Changing a nanobody against an OmpA family protein

The target is an OmpA family protein from a Gammaproteobacteria bacterium.

Target sequence: MVPTDDDGRAVSTTFNFEFDKSDISTADFTRLQQIAKRLTEHRDRTATISGHCDERGTREYNLALGERRAKAVADFLMSAGVRESQITTKSMGEEVPLDAASTEAAWAKNRRAVIDIR

Starting nanobody, numbered sequentially along the chain: QVQLQESGGGLVQAGGSLRLSCAASGTTFSASDVGWYRQAPGKEREFVATIISSGFTFYADSVKGRFTISRDNAKNTVYLQMNSLKPEDTAVYYCAVLQRSSDPGGIGRRYWGQGTQVTVSS

A model of the two together, with the target as the first chain:
Amino acid sequence: MVPTDDDGRAVSTTFNFEFDKSDISTADFTRLQQIAKRLTEHRDRTATISGHCDERGTREYNLALGERRAKAVADFLMSAGVRESQITTKSMGEEVPLDAASTEAAWAKNRRAVIDIR
Amino acid sequence: QVQLQESGGGLVQAGGSLRLSCAASGTTFSASDVGWYRQAPGKEREFVATIISSGFTFYADSVKGRFTISRDNAKNTVYLQMNSLKPEDTAVYYCAVLQRSSDPGGIGRRYWGQGTQVTVSS
Repeated sequence: MVPTDDDGRAVSTTFNFEFDKSDISTADFTRLQQIAKRLTEHRDRTATISGHCDERGTREYNLALGERRAKAVADFLMSAGVRESQITTKSMGEEVPLDAASTEAAWAKNRRAVIDIR
Repeated sequence: QVQLQESGGGLVQAGGSLRLSCAASGTTFSASDVGWYRQAPGKEREFVATIISSGFTFYADSVKGRFTISRDNAKNTVYLQMNSLKPEDTAVYYCAVLQRSSDPGGIGRRYWGQGTQVTVSS
């Protein structure tokens, strides 16, 4: 299932974070609500939310930070009406970068949570 | 632990208005996300509206423009103003609070009130 906006256009399921933060940006609220709407309409579907970090910090620290990022997205979806039974969270820590370069541009891409709807 | 008390339900004519209240205790209300859900006979409970701790609001499409959710943190109370009511709005309305988990990786738990009946006659 590909979540869509009110016009039927696909919406991105990747949500980025500032360095060392797990707060959901207010700019992302509408996209998250649109994903939540699709999940509430399709009770047989599930969302796996994976949290990711850039390479800075220890692997253990980043595993925990990824967990907080995934949890923040999960709690937001639940506040927007999604059932707990539809949500699974996990953390990839720093182990699955989108861009492995040691640059600010790459790190910004890596600091993310990704929703996979099945 | 979390206690939720809904009030304000009743019988109203189509086109009328009602204001529901949900008083919360046993949680840090200002840090909580609070929402309204409803369940009509023979149907599953459905999302109506939520106000998150920052004050941002979400609405189901079926009520957008007609219902308004608001909160009063000083009174630990959330309101649902329901205008232009339709017979299809007839349901038991439940207040729910999302209490965030303190465990790493744990997602929050939703706690429910007992519900208040809203009946909209045609």

All structures and binding outcomes here are predictions from modeled complexes, not measurements.

1. Q: The binder's CDR2 residue Phe56 rests against Phe29 on a target helix. With isoleucine in place of Phe56, is predicted binding stronger than for the parent sequence (the best design so far)? A: No, much weaker, and the change is dropped. No reliable binding pose emerges. A short, branched side chain may be a poor substitute for a flat ring against target Phe29.

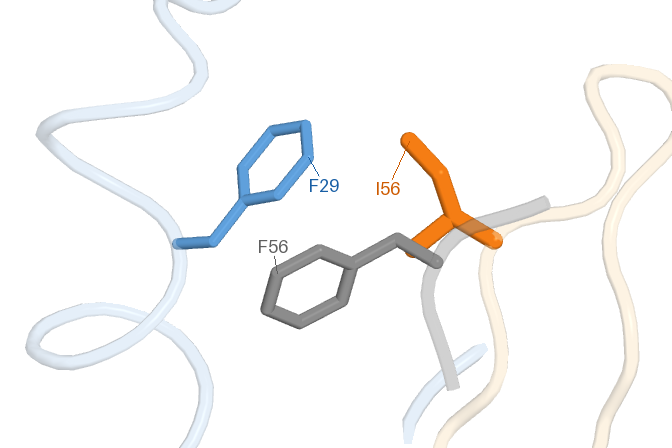
Isoleucine in place of Phe56 near target Phe29, with the old side chain gray, the new one orange and target residues blue. Throughout, dashed lines are the polar contacts of just the one model drawn; the description keeps to bonds found in a majority of the models.

2. Q: In CDR3, the backbone of binder Gly108 hydrogen-bonds to target Asp75. Is asparagine in place of Gly108 predicted to be affinity-enhancing, affinity-reducing or neutral? A: Strongly affinity-reducing, so glycine stays. The model cannot place this binder with confidence. The loop may need glycine's small size or backbone freedom to approach the target helix.

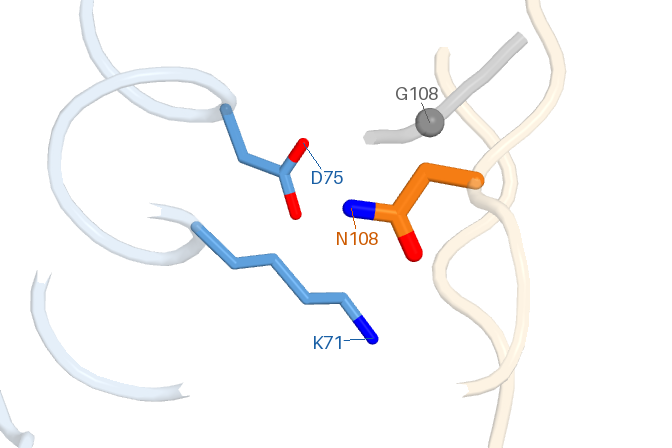
Asparagine in place of Gly108, with target Lys71 and Asp75.

3. Q: How does methionine in place of Phe56, the binder's contact with target Phe29, stack up against the parent sequence on predicted binding? A: Behind it, so it is not kept. Methionine still touches Phe29, but the pose shifts. Binder Glu44 stops packing against target Arg43, Asp61 loses its salt bridge to target Lys37, and Arg110 loses its hydrogen bond to the target's Met78 backbone. A flexible chain may seat the binder less firmly than a ring.

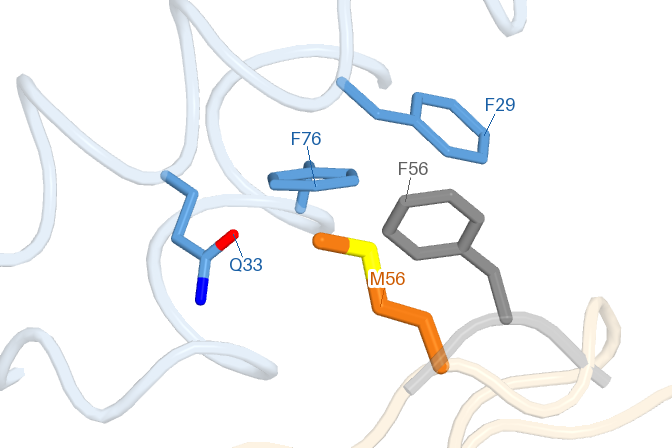
Methionine in place of Phe56, with target Phe29, Gln33 and Phe76.

4. Q: Binder Ser102, in CDR3, has no lasting contact with the target. Would aspartate in place of Ser102 hurt the predicted grip? A: No, binding should hold steady. Aspartate also finds no partner, which probably explains why its charge matters little. The parent sequence stands.

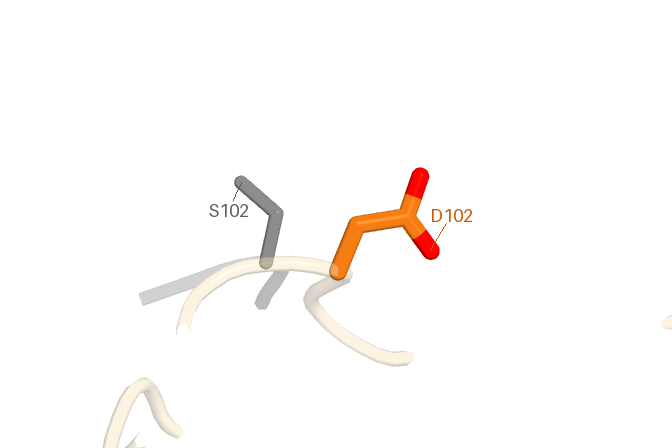
Aspartate in place of Ser102, with no target residue close enough to draw.

5. Q: In the binder's CDR3, Leu98 lies against target Asp75 and Met78, and Arg110 hydrogen-bonds to the backbone of target Met78 and Val82. Does lysine in place of both Leu98 and Arg110 give a stronger predicted binder? A: No, a far weaker one with no dependable pose, and both are discarded. Lysine brings charge to a partly greasy contact and lacks arginine's spread of hydrogen-bond donors, but the two effects cannot be separated.

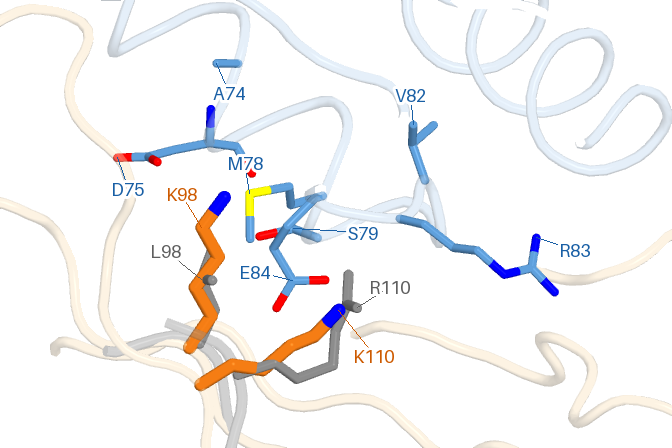
Lysine in place of Leu98 and Arg110, with target residues including Asp75, Met78 and Val82.

6. Q: Binder Ile52, in CDR2, touches target Phe29. How should leucine in place of Ile52 be classified for predicted affinity? A: Affinity-enhancing, and it joins the parent sequence. Leucine contacts both Phe29 and Phe76 of the target. Branching farther from the backbone apparently lets the same nonpolar bulk reach both rings.

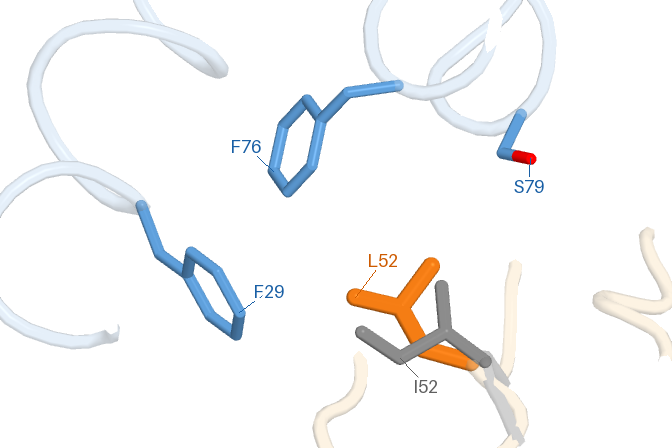
Leucine in place of Ile52, with target Phe29, Phe76 and Ser79.

7. Q: Binder Phe56 still sits against target Phe29. Where does tyrosine in place of Phe56 stand against the parent sequence on predicted binding? A: Roughly level, so phenylalanine stays. Tyrosine keeps the Phe29 contact, suggesting that the ring matters and the hydroxyl is simply tolerated.

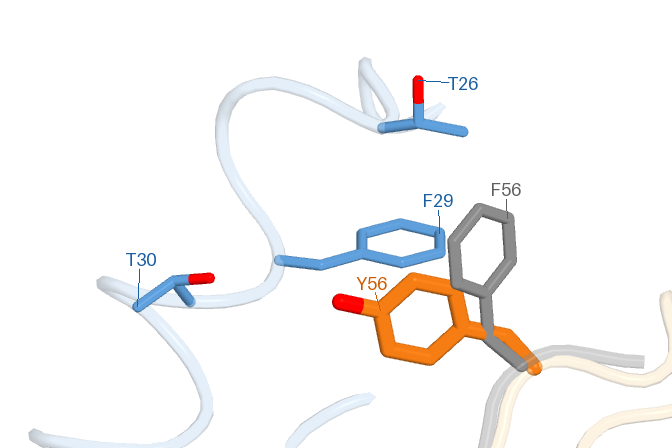
Tyrosine in place of Phe56, with target Thr26, Phe29 and Thr30.

8. Q: Binder Tyr59, in CDR2, only grazes target Gln33. Would histidine in place of Tyr59 loosen the modeled grip? A: No, it should stay about the same. Histidine makes no consistent target contact, but there was probably little to lose. The change is not carried forward.

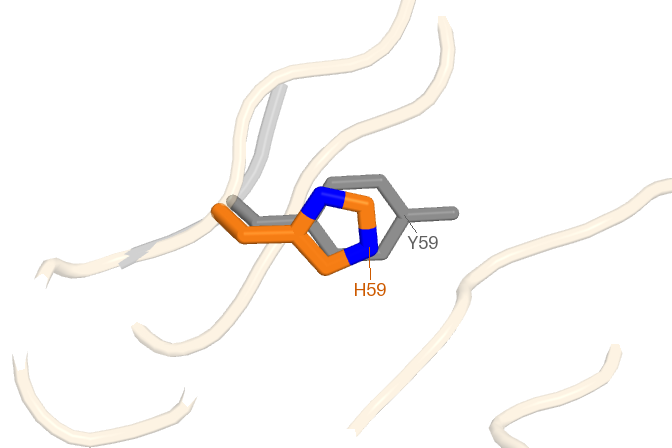
Histidine in place of Tyr59, with no target residue near enough to show.

9. Q: In the parent sequence, binder Arg110 hydrogen-bonds to the backbone of target Met78 and Val82, leans on Met78 and forms a salt bridge with target Glu84. Is threonine in place of Arg110 expected to bind more strongly? A: No, far more weakly, so arginine stays. No trustworthy pose is found. Short, uncharged threonine probably cannot reach the backbone oxygens at the end of the target helix, and it cannot form the salt bridge.

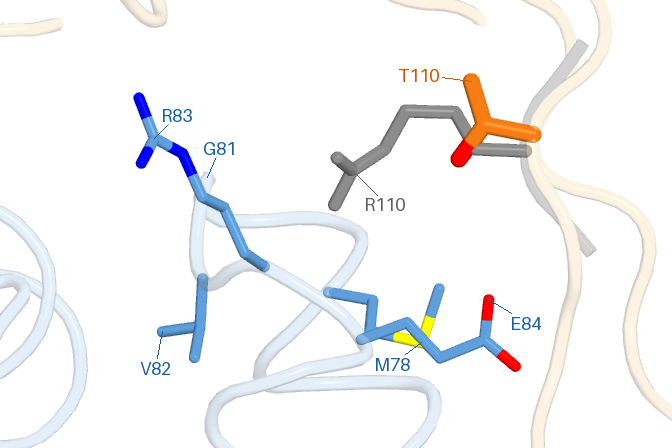
Threonine in place of Arg110, with target residues including Met78, Val82 and Glu84.

10. Q: Binder Phe58, in CDR2, contacts target Gln33 and Phe76, while Leu98 contacts target Asp75 and Met78. What is the predicted effect of asparagine in place of Phe58 together with glutamate in place of Leu98? A: Sharply affinity-reducing, and neither is kept. The complex has no convincing pose. Both changes make nonpolar contacts polar, and glutamate may repel target Asp75, though either could be responsible.

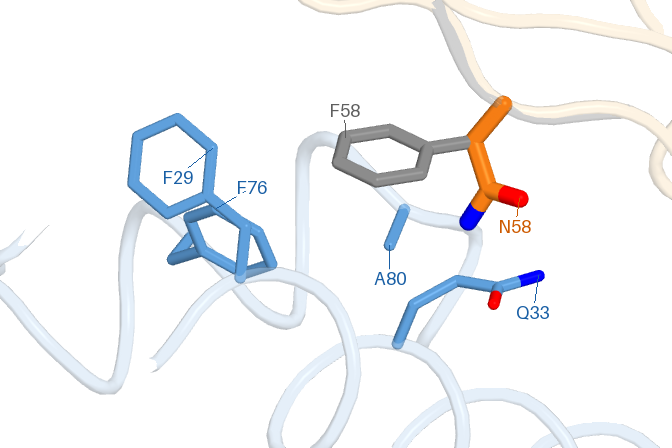
Asparagine in place of Phe58, with target Phe29, Gln33, Phe76 and Ala80.

11. Q: Binder Thr50, in CDR2, presses against target Ser79 and hydrogen-bonds to its backbone. How does asparagine in place of Thr50 compare with the parent sequence on computed binding? A: Far behind it, so threonine stays. The model settles on no reliable pose. Asparagine can form hydrogen bonds too, but its longer amide may not fit where threonine's compact hydroxyl and methyl do.

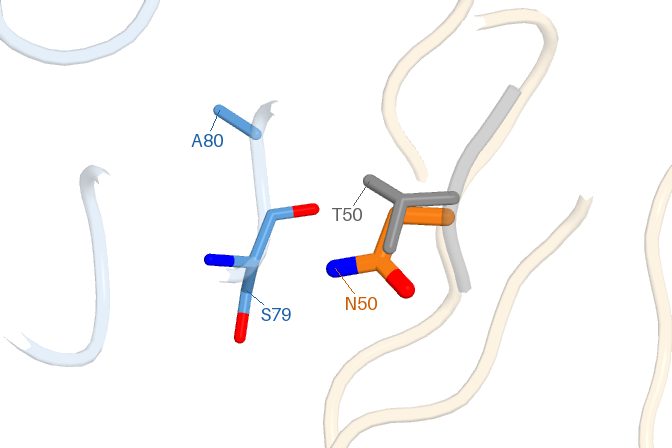
Asparagine in place of Thr50, with target Ser79 and Ala80.

12. Q: Binder Phe58 lies against target Gln33 and Phe76. Would leucine in place of Phe58 hurt the predicted grip? A: No, it would improve it, and leucine enters the parent sequence. It keeps both contacts and adds target Ala80. The binder also gains hydrogen bonds from framework Tyr37 to the target's Met78 backbone and from its Tyr59 backbone to target Gln33. A smaller nonpolar side chain may let the surfaces settle closer.

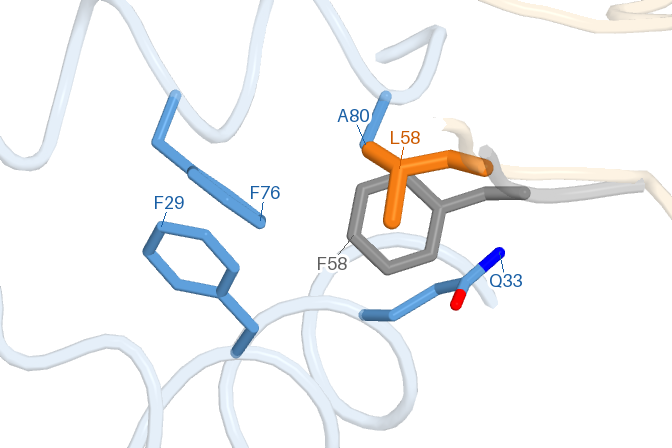
Leucine in place of Phe58, with target Phe29, Gln33, Phe76 and Ala80.

13. Q: Binder Gly105, in CDR3, just brushes target Glu67. Does serine in place of Gly105 make a stronger binder in the model? A: No, an equivalent one, and glycine stays. Serine packs against Glu67, but this small contact seems to add little.

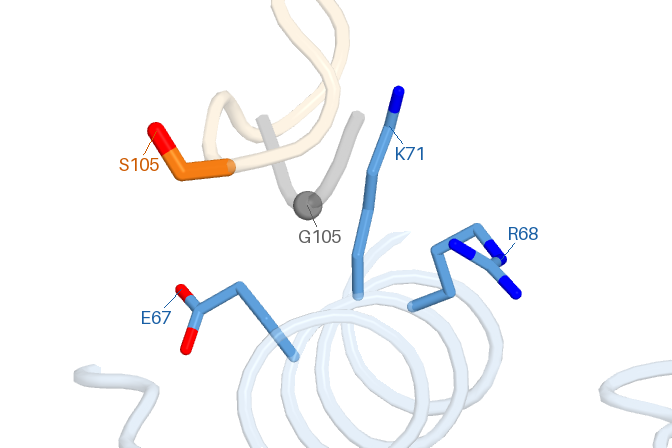
Serine in place of Gly105, with target Glu67, Arg68 and Lys71.

14. Q: In the binder's CDR2, Ser54 has no stable target contact and Phe56 touches target Phe29. How does the prediction classify isoleucine in place of Ser54 combined with tyrosine in place of Phe56? A: Affinity-enhancing, and both join the parent sequence. Both new side chains contact Phe29. Tyrosine alone was neutral in trial 7, on an earlier parent sequence, so the gain probably comes from isoleucine covering more of that target ring.

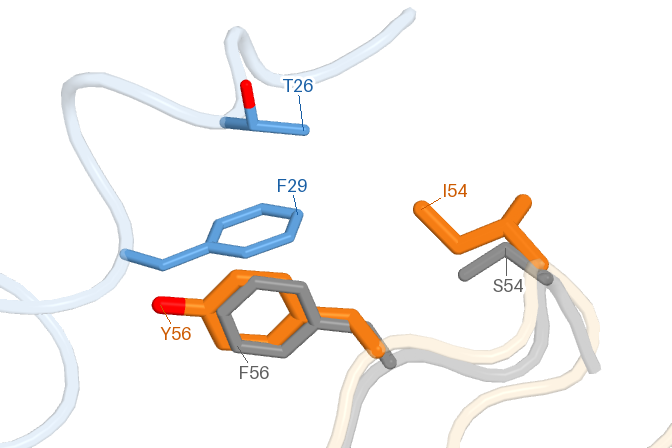
Isoleucine in place of Ser54 and tyrosine in place of Phe56, with target Thr26 and Phe29.

15. Q: Binder Thr50 touches target Ser79 and hydrogen-bonds to its backbone, while Leu52 spans target Phe29 and Phe76. With isoleucine in place of Thr50 and methionine in place of Leu52, how does predicted binding stack up against the parent sequence? A: Far behind it, and both are dropped. Isoleucine touches Ser79 without the hydrogen bond, and methionine keeps only Phe76. In CDR3, binder Gly106 loses its backbone bond to target Lys71, and Ile107 leaves target Ala74 and Glu84. Either change could have unseated the binder.

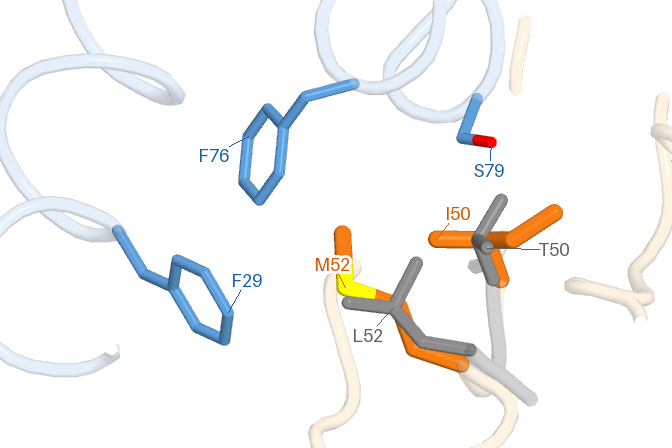
Isoleucine in place of Thr50 and methionine in place of Leu52, with target Phe29, Phe76 and Ser79.

16. Q: The backbone of binder Tyr59 now hydrogen-bonds to target Gln33. Would phenylalanine in place of Tyr59 weaken predicted binding? A: No, it should hold steady, and tyrosine stays. That bond disappears, but the backbone of binder Arg45 gains one to target Arg43, and binder Ile107 trades target Ala74 for Lys71. These shifts may roughly cancel.

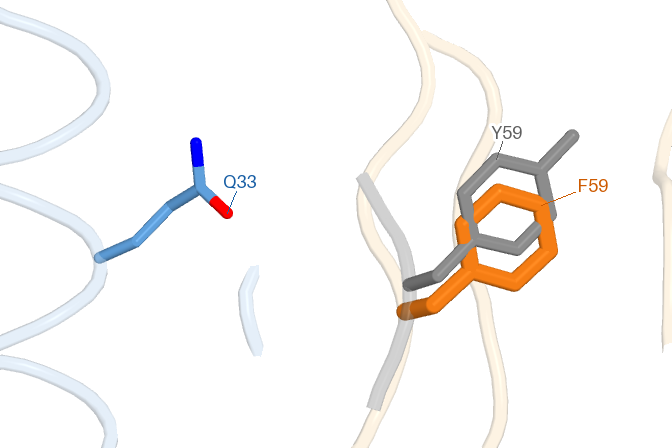
Phenylalanine in place of Tyr59, with target Gln33.

17. Q: Binder Leu52 contacts target Phe29 and Phe76. Is isoleucine in place of Leu52, the starting residue, predicted to bind more strongly? A: No, more weakly, so leucine stays. Isoleucine touches only Phe76. Binder Ser101 and Gly106 lose their backbone bonds to target Lys71, and Ile107 loses target Ala74. As in trial 6, leucine's shape seems better suited to reaching both rings.

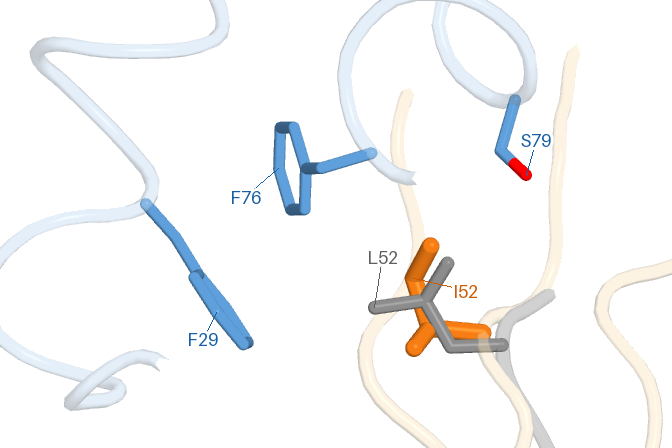
Isoleucine in place of Leu52, with target Phe29, Phe76 and Ser79.

18. Q: Binder Tyr56 rests on target Phe29. Is leucine in place of Tyr56 expected to enhance affinity, reduce it or leave it unchanged? A: It is strongly affinity-reducing in the model and is discarded. Leucine still touches Phe29, so the contacts alone do not explain the drop. Together with the isoleucine and methionine results, it suggests that this position needs an aromatic ring.

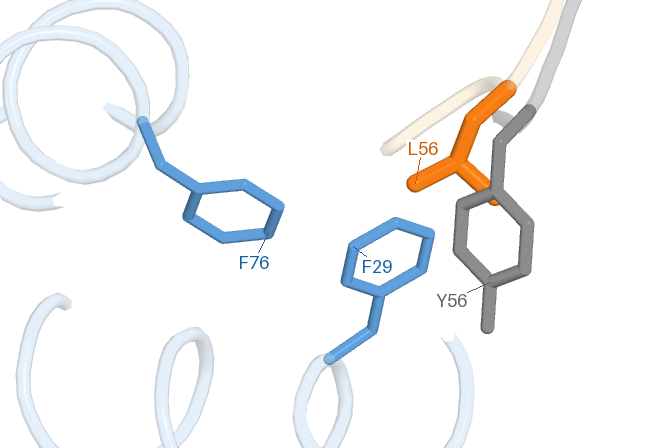
Leucine in place of Tyr56, with target Phe29 and Phe76.

19. Q: Binder Gly108 hydrogen-bonds through its backbone to target Asp75. How does valine in place of Gly108 fare against the parent sequence on predicted binding? A: It falls behind, so glycine stays. Valine touches target Met78 and binder Leu98 gains target Ser79, but the Asp75 bond is gone and binder Ile107 loses target Ala74, Met78 and Glu84. As with asparagine, an added side chain probably disturbs the loop's close fit.

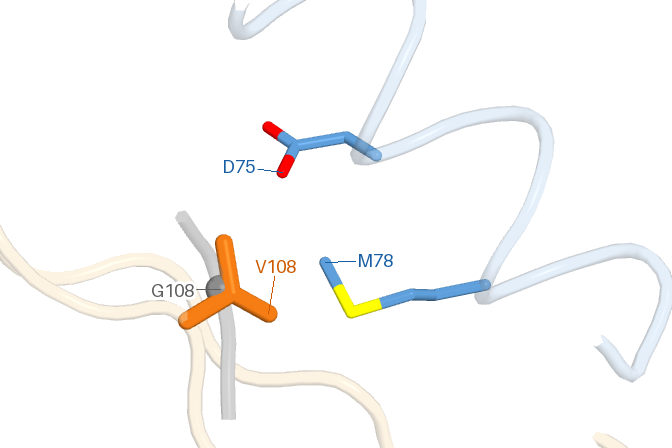
Valine in place of Gly108, with target Asp75 and Met78.

The best design comes from trial 14. It carries leucine in place of Ile52, isoleucine in place of Ser54, tyrosine in place of Phe56 and leucine in place of Phe58. It is predicted to bind far better than the starting nanobody, with a confidently modeled interface.

Final sequence: QVQLQESGGGLVQAGGSLRLSCAASGTTFSASDVGWYRQAPGKEREFVATILSIGYTLYADSVKGRFTISRDNAKNTVYLQMNSLKPEDTAVYYCAVLQRSSDPGGIGRRYWGQGTQVTVSS

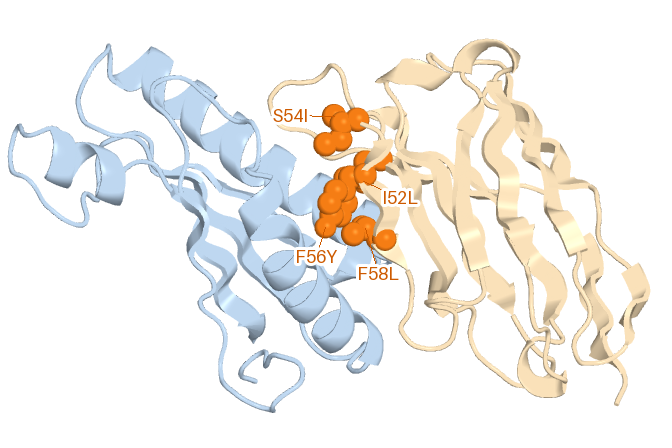
The whole final complex, with the target pale blue, the binder pale orange and the side chains that differ from the start as orange spheres.

For this target, the predictions favor well-shaped nonpolar side chains in CDR2 around target Phe29, Phe76 and Ala80. That means leucine at binder positions 52 and 58, probably isoleucine at 54, and phenylalanine or tyrosine at 56.

They also favor keeping binder Thr50 against target Ser79, Gly108 beside target Asp75, and Arg110 at the backbone of target Met78 and Val82. Binder Leu98 and Ile107 supply nonpolar packing around target Met78, though neither is tested alone. Also untested are binder Asp33 at target Ser79, framework Tyr37 and Phe47 near target Gly81, and the salt bridges from binder Glu44 and Asp61 to target Arg43 and Lys37.

Binder positions 59, 102 and 105 tolerate the changes tried, without predicted gain. The models argue against aliphatic residues at 56, added bulk at 108, asparagine at 50 and a short, neutral residue at 110. Polar or charged residues at 58 and 98 also look risky, although that evidence comes only from paired changes.